The target is a bacterial 2-C-methyl-D-erythritol 2,4-cyclodiphosphate synthase, an enzyme of the non-mevalonate route to isoprenoid precursors. Its binding site here is the exposed side of a helix, together with nearby loops and helical turns.

Target sequence: MKKTAATNTQASHGNAAPASGNAVPRVDPLPRIGNGFDVHALAPGLPFFLGGVRIAHSKGCIAHSDGDCLLHALCDAMLGALALGDIGKHFPDTSDEYKGIDSKILLKKTYELIRKAGYIPGNVDCTVYLQAPKISHRIPEMRAVIAGILEMAPDAVSIKATTTERLGFVGREEGIAVQVTVLLWPEG

Starting minibinder, 93 residues: RRFFFDDLRREIEEAFDRHDLSENVQIVFRSAFRQFERLRRRIRNPGDAMERAADFFRQTLELVAAGDDDDPEVVVRLFEALLEIFRIVRRRR

The two are predicted to dock like this:
């Protein structure tokens, strides 16, 4: 006895040409997700930048740029959504052009790449793993700045912070880790 | 109509320099202005919403400059206020 609950299109049954492809070769692109993950070591006497804001702290990130781990992970997520590689491919550490650069500039350039590819950001979801300092009071500003650069409403940018309960390199205050997920929509 | 947005944008940018406003305030303000430009193009009959939005941008800029404050909440409130006028314009479609 045959039980058929599948939506049957010619494409789903191995006929090589998708029937849904129509006479027009273009099909509306699907939305795309991307994920970025970045880690930076913390060292005394460096300025601490996160999410496009300067945060008072005795340590900052070691990096070729200004070390903004959140913006770097966000760039990686956006590039990853389009299979364009990572931030290092597009803004290499071997270039003096990016030495000490404000990572908001890198985010803007990444946004321009996404727009050139025909996509716009839908929403962004960030998790910051950081033992110290507390950043929750600065999160609304980070959201506004990121949304401003990506031309999004503030409620489409979510940033969450957590410690690792004093465990591991984050808990020992040796580094920061950030994970970002992004949804990109086709423009148009 | 292109000159209207160009003139207002120039006025805003000159005020950024004149009052030495923070980069983050400038980012938020520019983004809201560009979003307003994009929305305006999709509105068939805006009425006098263009002038009211321009006045809102000017008034907001004056309030921020008069406060002379790099308080992080100013950036957030500015963004929410400017986007609220954006939502009002959309609702009048």
């Amino acid at each position: 006895m045959k039980k058929t609950a599948a939506t049957n299109t010619q494409a789903s049954h191995g006929n090589a040409a998708p029937a849904s492809g129509n006479a027009v070769p273009r099909v509306d692109p699907l939305p795309r997700i991307g994920n970025g993950f970045d880690v930076h070591a913390l060292a005394p006497g460096l300025p601490f930048f996160l999410g496009g804001v300067r945060i008072a702290h005795s340590k900052g990130c070691i990096a070729h740029s200004d070390g903004d781990c959140l913006l770097h992970a966000l760039c990686d997520a956006m590039l990853g959504a389009l299979a364009l590689g990572d931030i290092g491919k597009h803004f290499p550490d071997t270039s003096d052009e990016y030495k000490g650069i404000d990572s908001k500039i890198l985010l803007k350039k990444t946004y321009e790449l996404i727009r050139k590819a025909g996509y716009i950001p839908g929403n962004v979801d960030c998790t910051v793993y950081l033992q110290a300092p507390k950043i929750s009071h600065r999160i609304p500003e980070m959201r506004a700045v990121i949304a401003g650069i990506l031309e999004m409403a503030p409620d489409a940018v979510s940033i969450k912070a957590t410690t690792t309960e004093r465990l591991g390199f984050v808990g020992r205050e040796e580094g920061i880790a950030v994970q970002v997920t992004v949804l990109l929509w086709p423009e148009g | 109509r292109r000159f209207f947005f160009d003139d207002l944008r120039r006025e805003i940018e000159e005020a950024f320099d004149r009052h030495d406003l923070s980069e983050n305030v400038q980012i938020v303000f520019r983004s809201a202005f560009r979003q307003f430009e994009r929305l305006r193009r999709r509105i068939r009959n805006p009425g006098d919403a263009m002038e009211r939005a321009a006045d809102f941008f000017r008034q907001t800029l004056e309030l921020v400059a008069a406060g002379d404050d790099d308080d992080p909440e100013v950036v957030v409130r500015l963004f929410e206020a400017l986007l609220e006028i954006f939502r009002i314009v959309r609702r009048r479609r």

All structures and binding effects described here are computed, not measured. The site centers on target residues Pro140 to Ile149, with Gly52 and Lys104 alongside and Glu151 to Pro154 just beyond. Binder helix 2 meets it through Glu23, Asn24, Ile27, Val28, Ser31, Arg34 and Arg38, and helix 4 adds Pro72, Val76, Phe79 and Leu83. Each mutant carries replacements in the binder and is built on and compared with the reference, the best design so far.

The first mutant is S31R. Binder Ser31, in helix 2, lies against target Gly148 and hydrogen bonds to its backbone. Predicted affinity falls sharply, and the starting design remains the reference. No reliable bound arrangement emerges. A glycine lets a neighboring helix approach closely, so there is probably too little room for arginine.

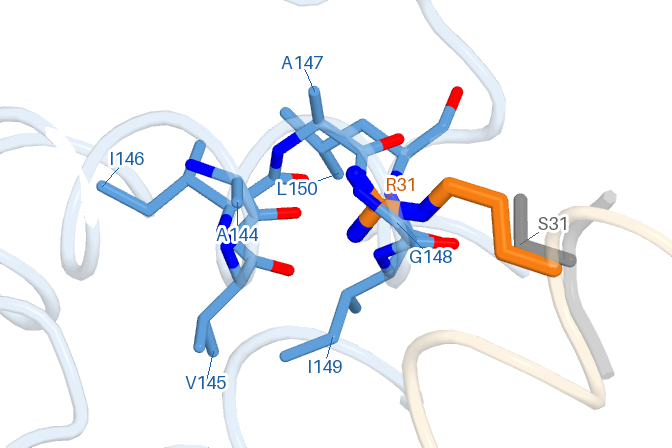
S31R laid onto the earlier pose, with the old side chain gray, the new one orange and target residues Ala144 to Leu150 blue. Throughout, dashed lines are the polar contacts of just the one model drawn; only those that persist from model to model count as bonds in the text.

N24D and L83F come together. Asn24 in binder helix 2 hydrogen bonds to the backbone of target Gly52 and touches Val145, while Leu83 in binder helix 4 rests on target Pro154. The calculation strongly disfavors the pair and cannot place the binder with confidence. Aspartate lacks the hydrogen bond donor of asparagine, and phenylalanine is bulkier than leucine; either could be responsible.

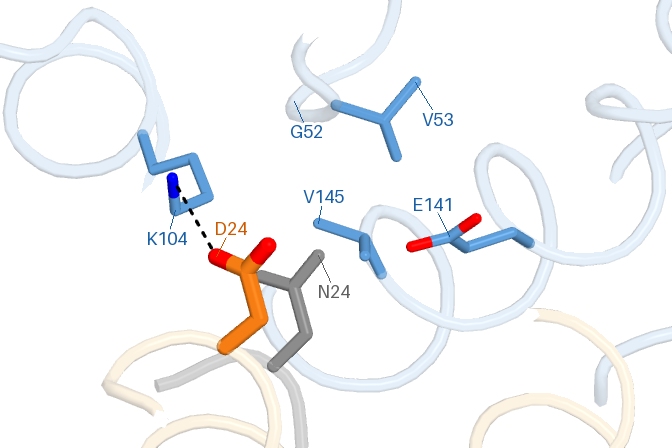
N24D with target Gly52, Val53, Lys104, Glu141 and Val145.

F4S in helix 1 and G67M in helix 3 replace residues that have no lasting contact with the target. Predicted affinity is essentially unchanged, and neither is kept. The new side chains also stay clear of the target, which probably explains why such large chemical changes matter so little.

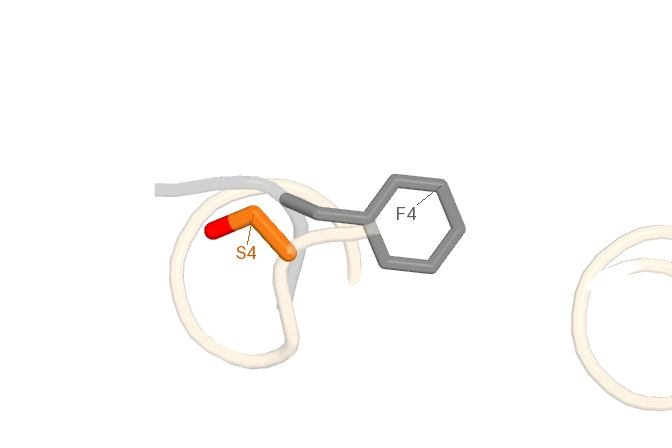
F4S, with no target residue near enough to draw.

P72E replaces a helix 4 proline that leans on target Glu141. The predicted effect is neutral, so the reference stands. Binder Glu72 forms a salt bridge with target Arg138 but also lies against the negatively charged Glu141, and a few contacts rearrange elsewhere. The attraction and repulsion may roughly cancel.

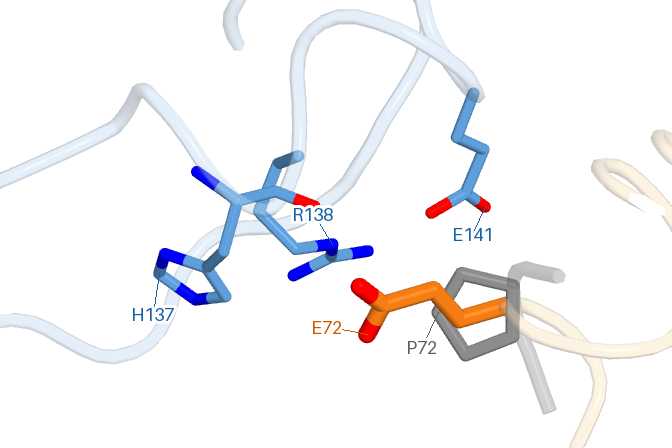
P72E beside target His137, Arg138 and Glu141.

Q59E changes a helix 3 glutamine that makes no persistent target contact. The modelled interaction gets stronger, and this mutant becomes the reference. Glu59 does not engage the target either, and binder Phe79 loses its contact with target Ala147. The contacts do not explain the gain.

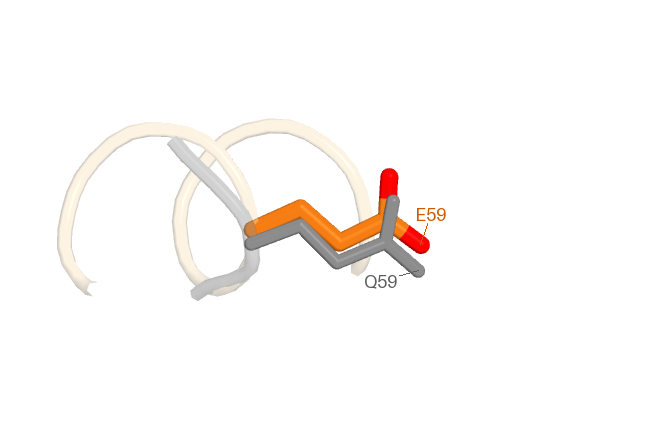
Q59E, with the old binder laid onto the new pose and no target residue within drawing range.

The next mutant combines S31N and R90L. Binder Ser31 holds the backbone of target Gly148, whereas Arg90 in helix 4 has no regular partner on the target. Predicted affinity rises, and both replacements are carried forward. Asn31 still sits on Gly148 but hydrogen bonds to the backbones of target Ala147 and Met152. The pose shifts: binder Ile27 reaches target Ile149, binder Gln35 meets target Ala153, and binder Arg38 trades its salt bridge with target Glu151 for a bond to that residue's backbone. A compact amide plausibly suits the exposed backbone at the end of the target helix, although its contribution cannot be separated from that of R90L.

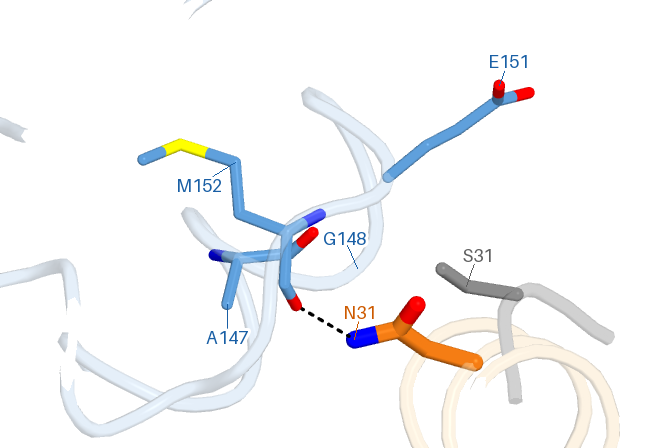
S31N with target Ala147, Gly148, Glu151 and Met152.

E23R and I27M both fall in helix 2. Binder Glu23 forms a salt bridge with target Lys104, close to Asp102, and binder Ile27 nestles among target Lys104, Val145, Gly148 and Ile149. The predicted effect is strongly negative, and no dependable complex is obtained. Arginine might pair with Asp102 but would repel Lys104, and flexible methionine may fill the nonpolar patch less well than branched isoleucine.

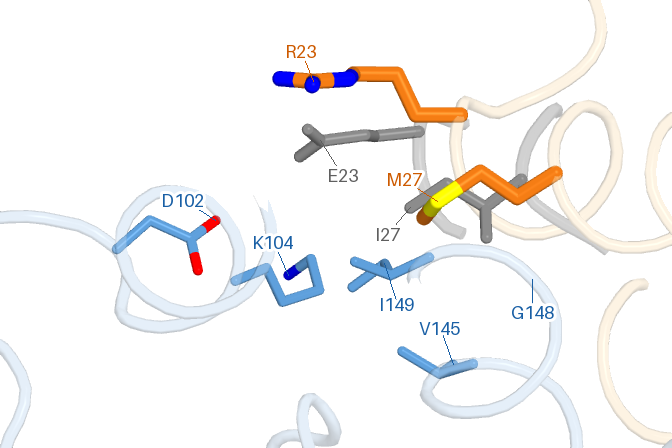
E23R and I27M with target Asp102, Lys104, Val145, Gly148 and Ile149.

N24S is paired with R38H, farther along helix 2. In the reference, binder Asn24 hydrogen bonds to target Lys104 as well as Gly52, and binder Arg38 bonds to the backbone of target Glu151. The modelled interaction gets much weaker, leaving the binder's position uncertain. Both new side chains are shorter and may fail to reach these partners.

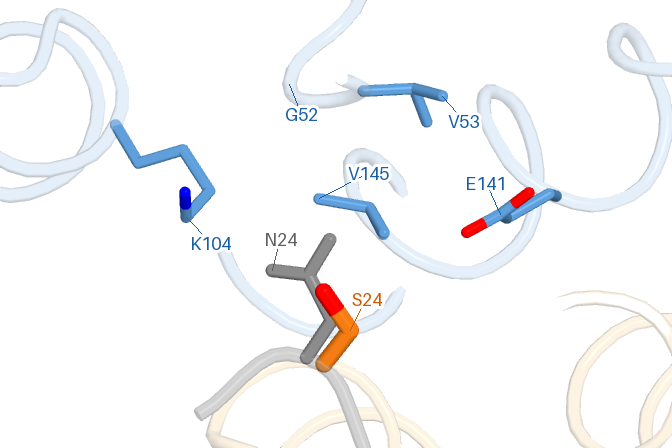
N24S near target Gly52, Lys104 and Val145.

Another mutant carries N31H and E73M. Binder Asn31 bridges the backbones of target Ala147 and Met152, and Glu73 in binder helix 4 lies against the like charge of target Glu141. Predicted affinity falls steeply. His31 keeps the bond to Met152 but loses the one to Ala147, and binder Gln35 and Arg38 let go of target Glu151 to Ala153. Met73 only grazes Glu141. Since removing a repulsion should help, the likelier cause is the larger ring disturbing the hydrogen bond network, though neither replacement is tested alone.

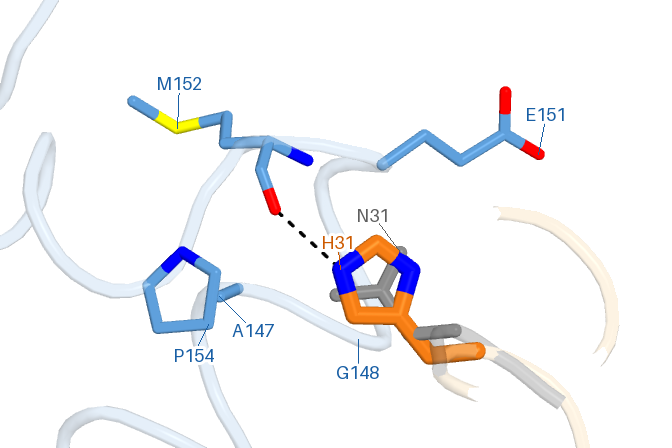
N31H among target Ala147, Gly148, Glu151, Met152 and Pro154.

N24E is a single replacement of the binder asparagine that bonds to target Gly52 and Lys104 and covers Val145. It is heavily disfavored by the calculation, which finds no convincing pose. An acid might seem a good partner for Lys104, but glutamate is longer and cannot donate a hydrogen bond to a backbone carbonyl, which probably matters more here.

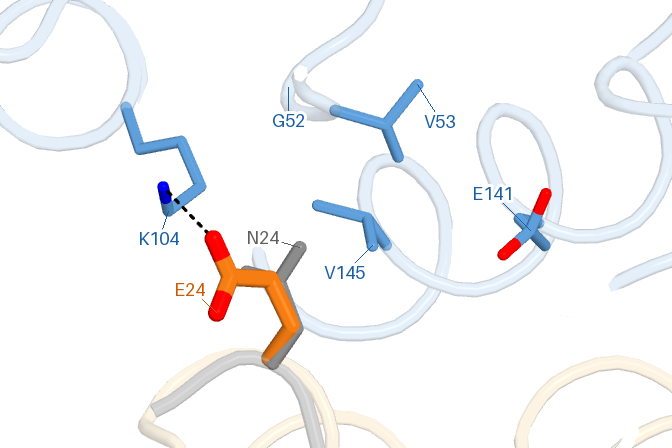
N24E with target Gly52, Val53, Lys104, Glu141 and Val145.

N24W puts an aromatic side chain at the same binder position, between target Gly52, Lys104 and Val145. The predicted effect is large and negative. With no trustworthy complex to inspect, the likely explanation is that the indole is too big for this space and cannot reproduce the amide's hydrogen bonding.

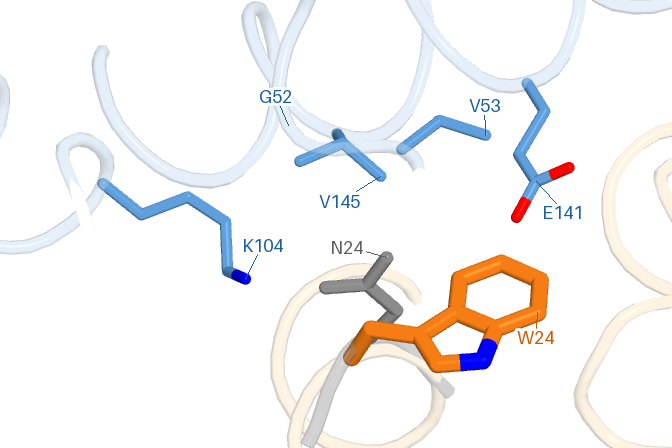
N24W laid onto the earlier pose, near target Gly52, Lys104 and Val145.

L63T and E73A are made together. Leu63 in helix 3 has no stable target contact, while binder Glu73 presses against target Glu141. Predicted affinity rises markedly, and both replacements enter the reference. Binder Thr63 now touches Glu141, and Ala73 is out of contact. More of helix 3 joins in, with Phe56 on target Ala144 and Pro154 and Phe57 also on Pro154, while binder Arg87 loses a salt bridge with target Asp155. Relief of charge repulsion and closer seating of helix 3 probably both contribute, but the share of each replacement is unknown.

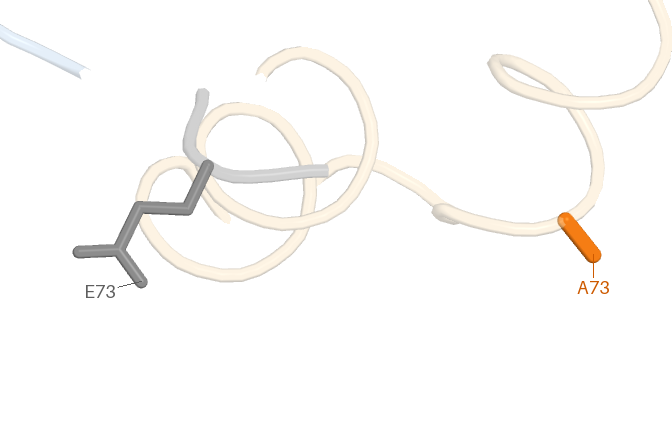
E73A, with the old binder laid onto the new pose and no target residue close enough to show.

Q35D in helix 2 accompanies T60Y in helix 3. Binder Gln35 hydrogen bonds to the backbone of target Met152 and touches Ala153, and binder Thr60 rests on target Pro140. The modelled interaction gets far weaker, with no well-defined pose. Aspartate would shorten the reach and bring a negative charge toward target Glu151, while tyrosine may crowd Pro140.

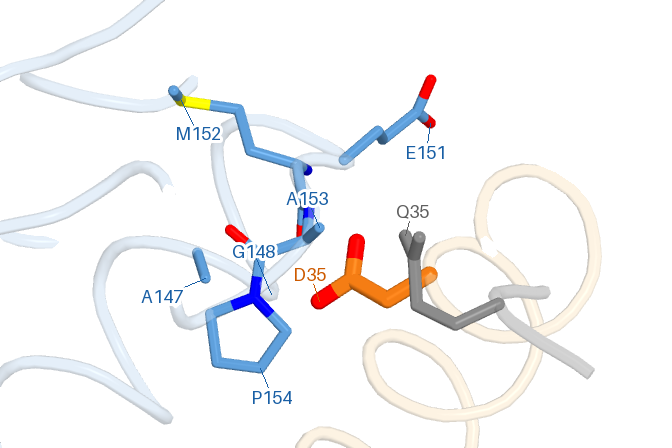
Q35D laid onto the earlier pose, with target Ala147, Gly148 and Glu151 to Pro154.

N24A and F57Y alter the binder asparagine bonded to target Gly52 and Lys104 and a helix 3 phenylalanine lying on target Pro154. Predicted affinity falls a long way, and the binder cannot be reliably placed. Loss of the amide would fit the other results at position 24, although the added tyrosine hydroxyl could also carry a cost.

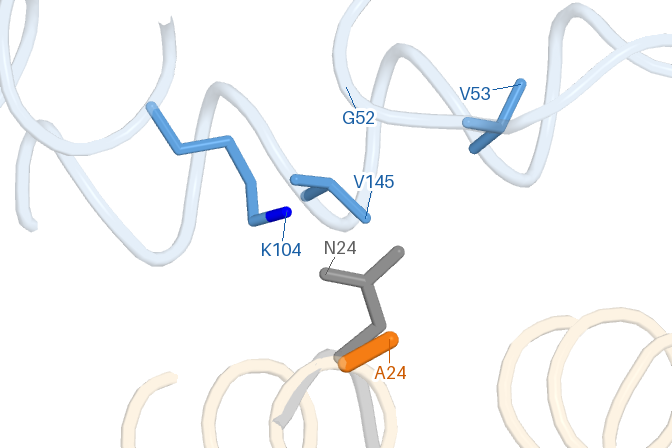
N24A laid onto the earlier pose, with target Gly52, Val53, Lys104 and Val145.

R58E and T60I both lie in helix 3, where Arg58 makes no sustained target contact and Thr60 touches target Pro140. The calculation disfavors this mutant. Glu58 stays off the target and Ile60 still meets Pro140, but binder Asn31 loses its bond to target Ala147 and binder Phe56 leaves target Ala144. The larger isoleucine may nudge the binder out of position, though the charge reversal cannot be excluded as a cause.

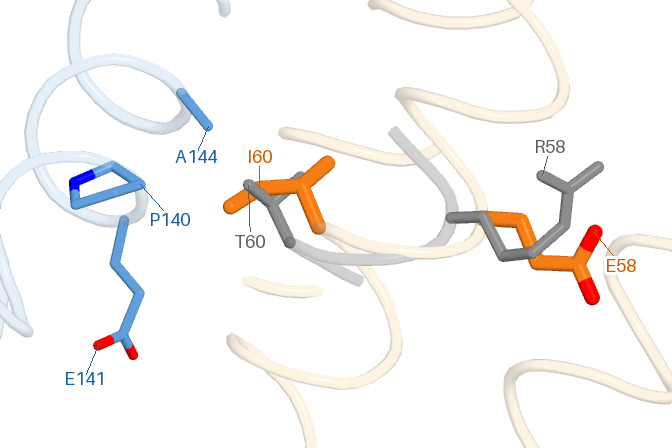
T60I and R58E with target Pro140, Glu141 and Ala144.

V64A is combined with G67M, also in helix 3. Binder Val64 contacts target Glu141, and Gly67 has no consistent target partner. The predicted effect is strongly negative, so the reference is retained. Ala64 no longer reaches Glu141, which Met67 now touches, and binder Phe56 and Phe57 lose their respective contacts with target Ala144 and Pro154. G67M is tolerated alongside F4S in the starting design, which casts suspicion on V64A, but methionine could be more disruptive now that helix 3 lies on the target.

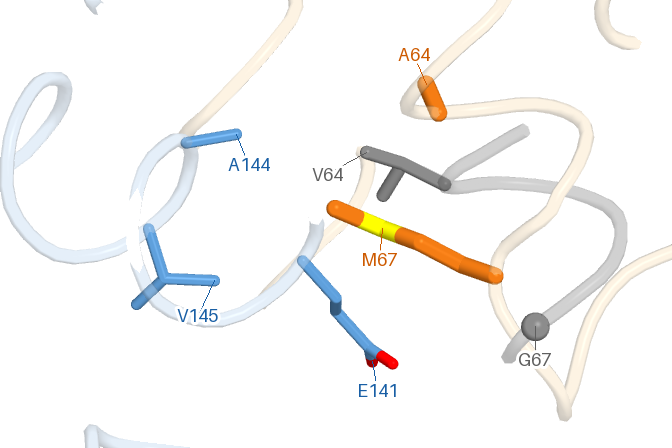
V64A and G67M, with the old binder laid onto the new pose beside target Glu141, Ala144 and Val145.

The best design overall carries S31N, Q59E, L63T, E73A and R90L. Its predicted affinity is far above that of the start, and its interface is modelled with confidence.

Final sequence: RRFFFDDLRREIEEAFDRHDLSENVQIVFRNAFRQFERLRRRIRNPGDAMERAADFFRETLETVAAGDDDDPAVVVRLFEALLEIFRIVLRRR

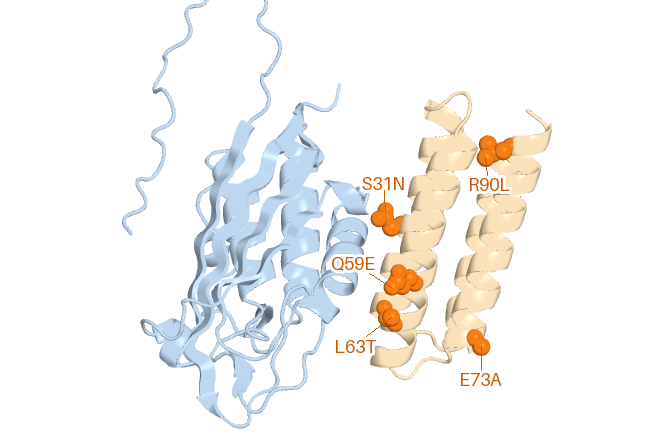
The whole final complex, with the target pale blue, the binder pale orange and the side chains that differ from the start as orange spheres.

Against this target, the predictions favor a binder whose helix 2 has a nonpolar center flanked by amides that bond to the target backbone. Binder Ile27 and Val28 cover target Ala144, Val145, Gly148 and Ile149. On one side, binder Asn24 bonds to target Gly52 and Lys104, and binder Glu23 pairs with the same lysine. Every mutant lacking Asn24 is strongly disfavored, although only glutamate and tryptophan are tested alone. On the other side, binder Asn31, Gln35 and Arg38 bond to the backbone around the end of the target helix, and binder Arg34 pairs with target Glu151.

The rest of the favored interface comes from helix 3 rather than helix 4. Aromatic Phe56 and Phe57 lie on target Pro154, and the small, branched Thr60, Thr63 and Val64 meet target Pro140 and Glu141. The calculations argue most directly against replacing Asn24 or putting a bulky side chain at position 31. Paired replacements also suggest avoiding extra bulk at position 60, a smaller side chain at 64, a positive charge at 23, and an acid at 73 facing target Glu141.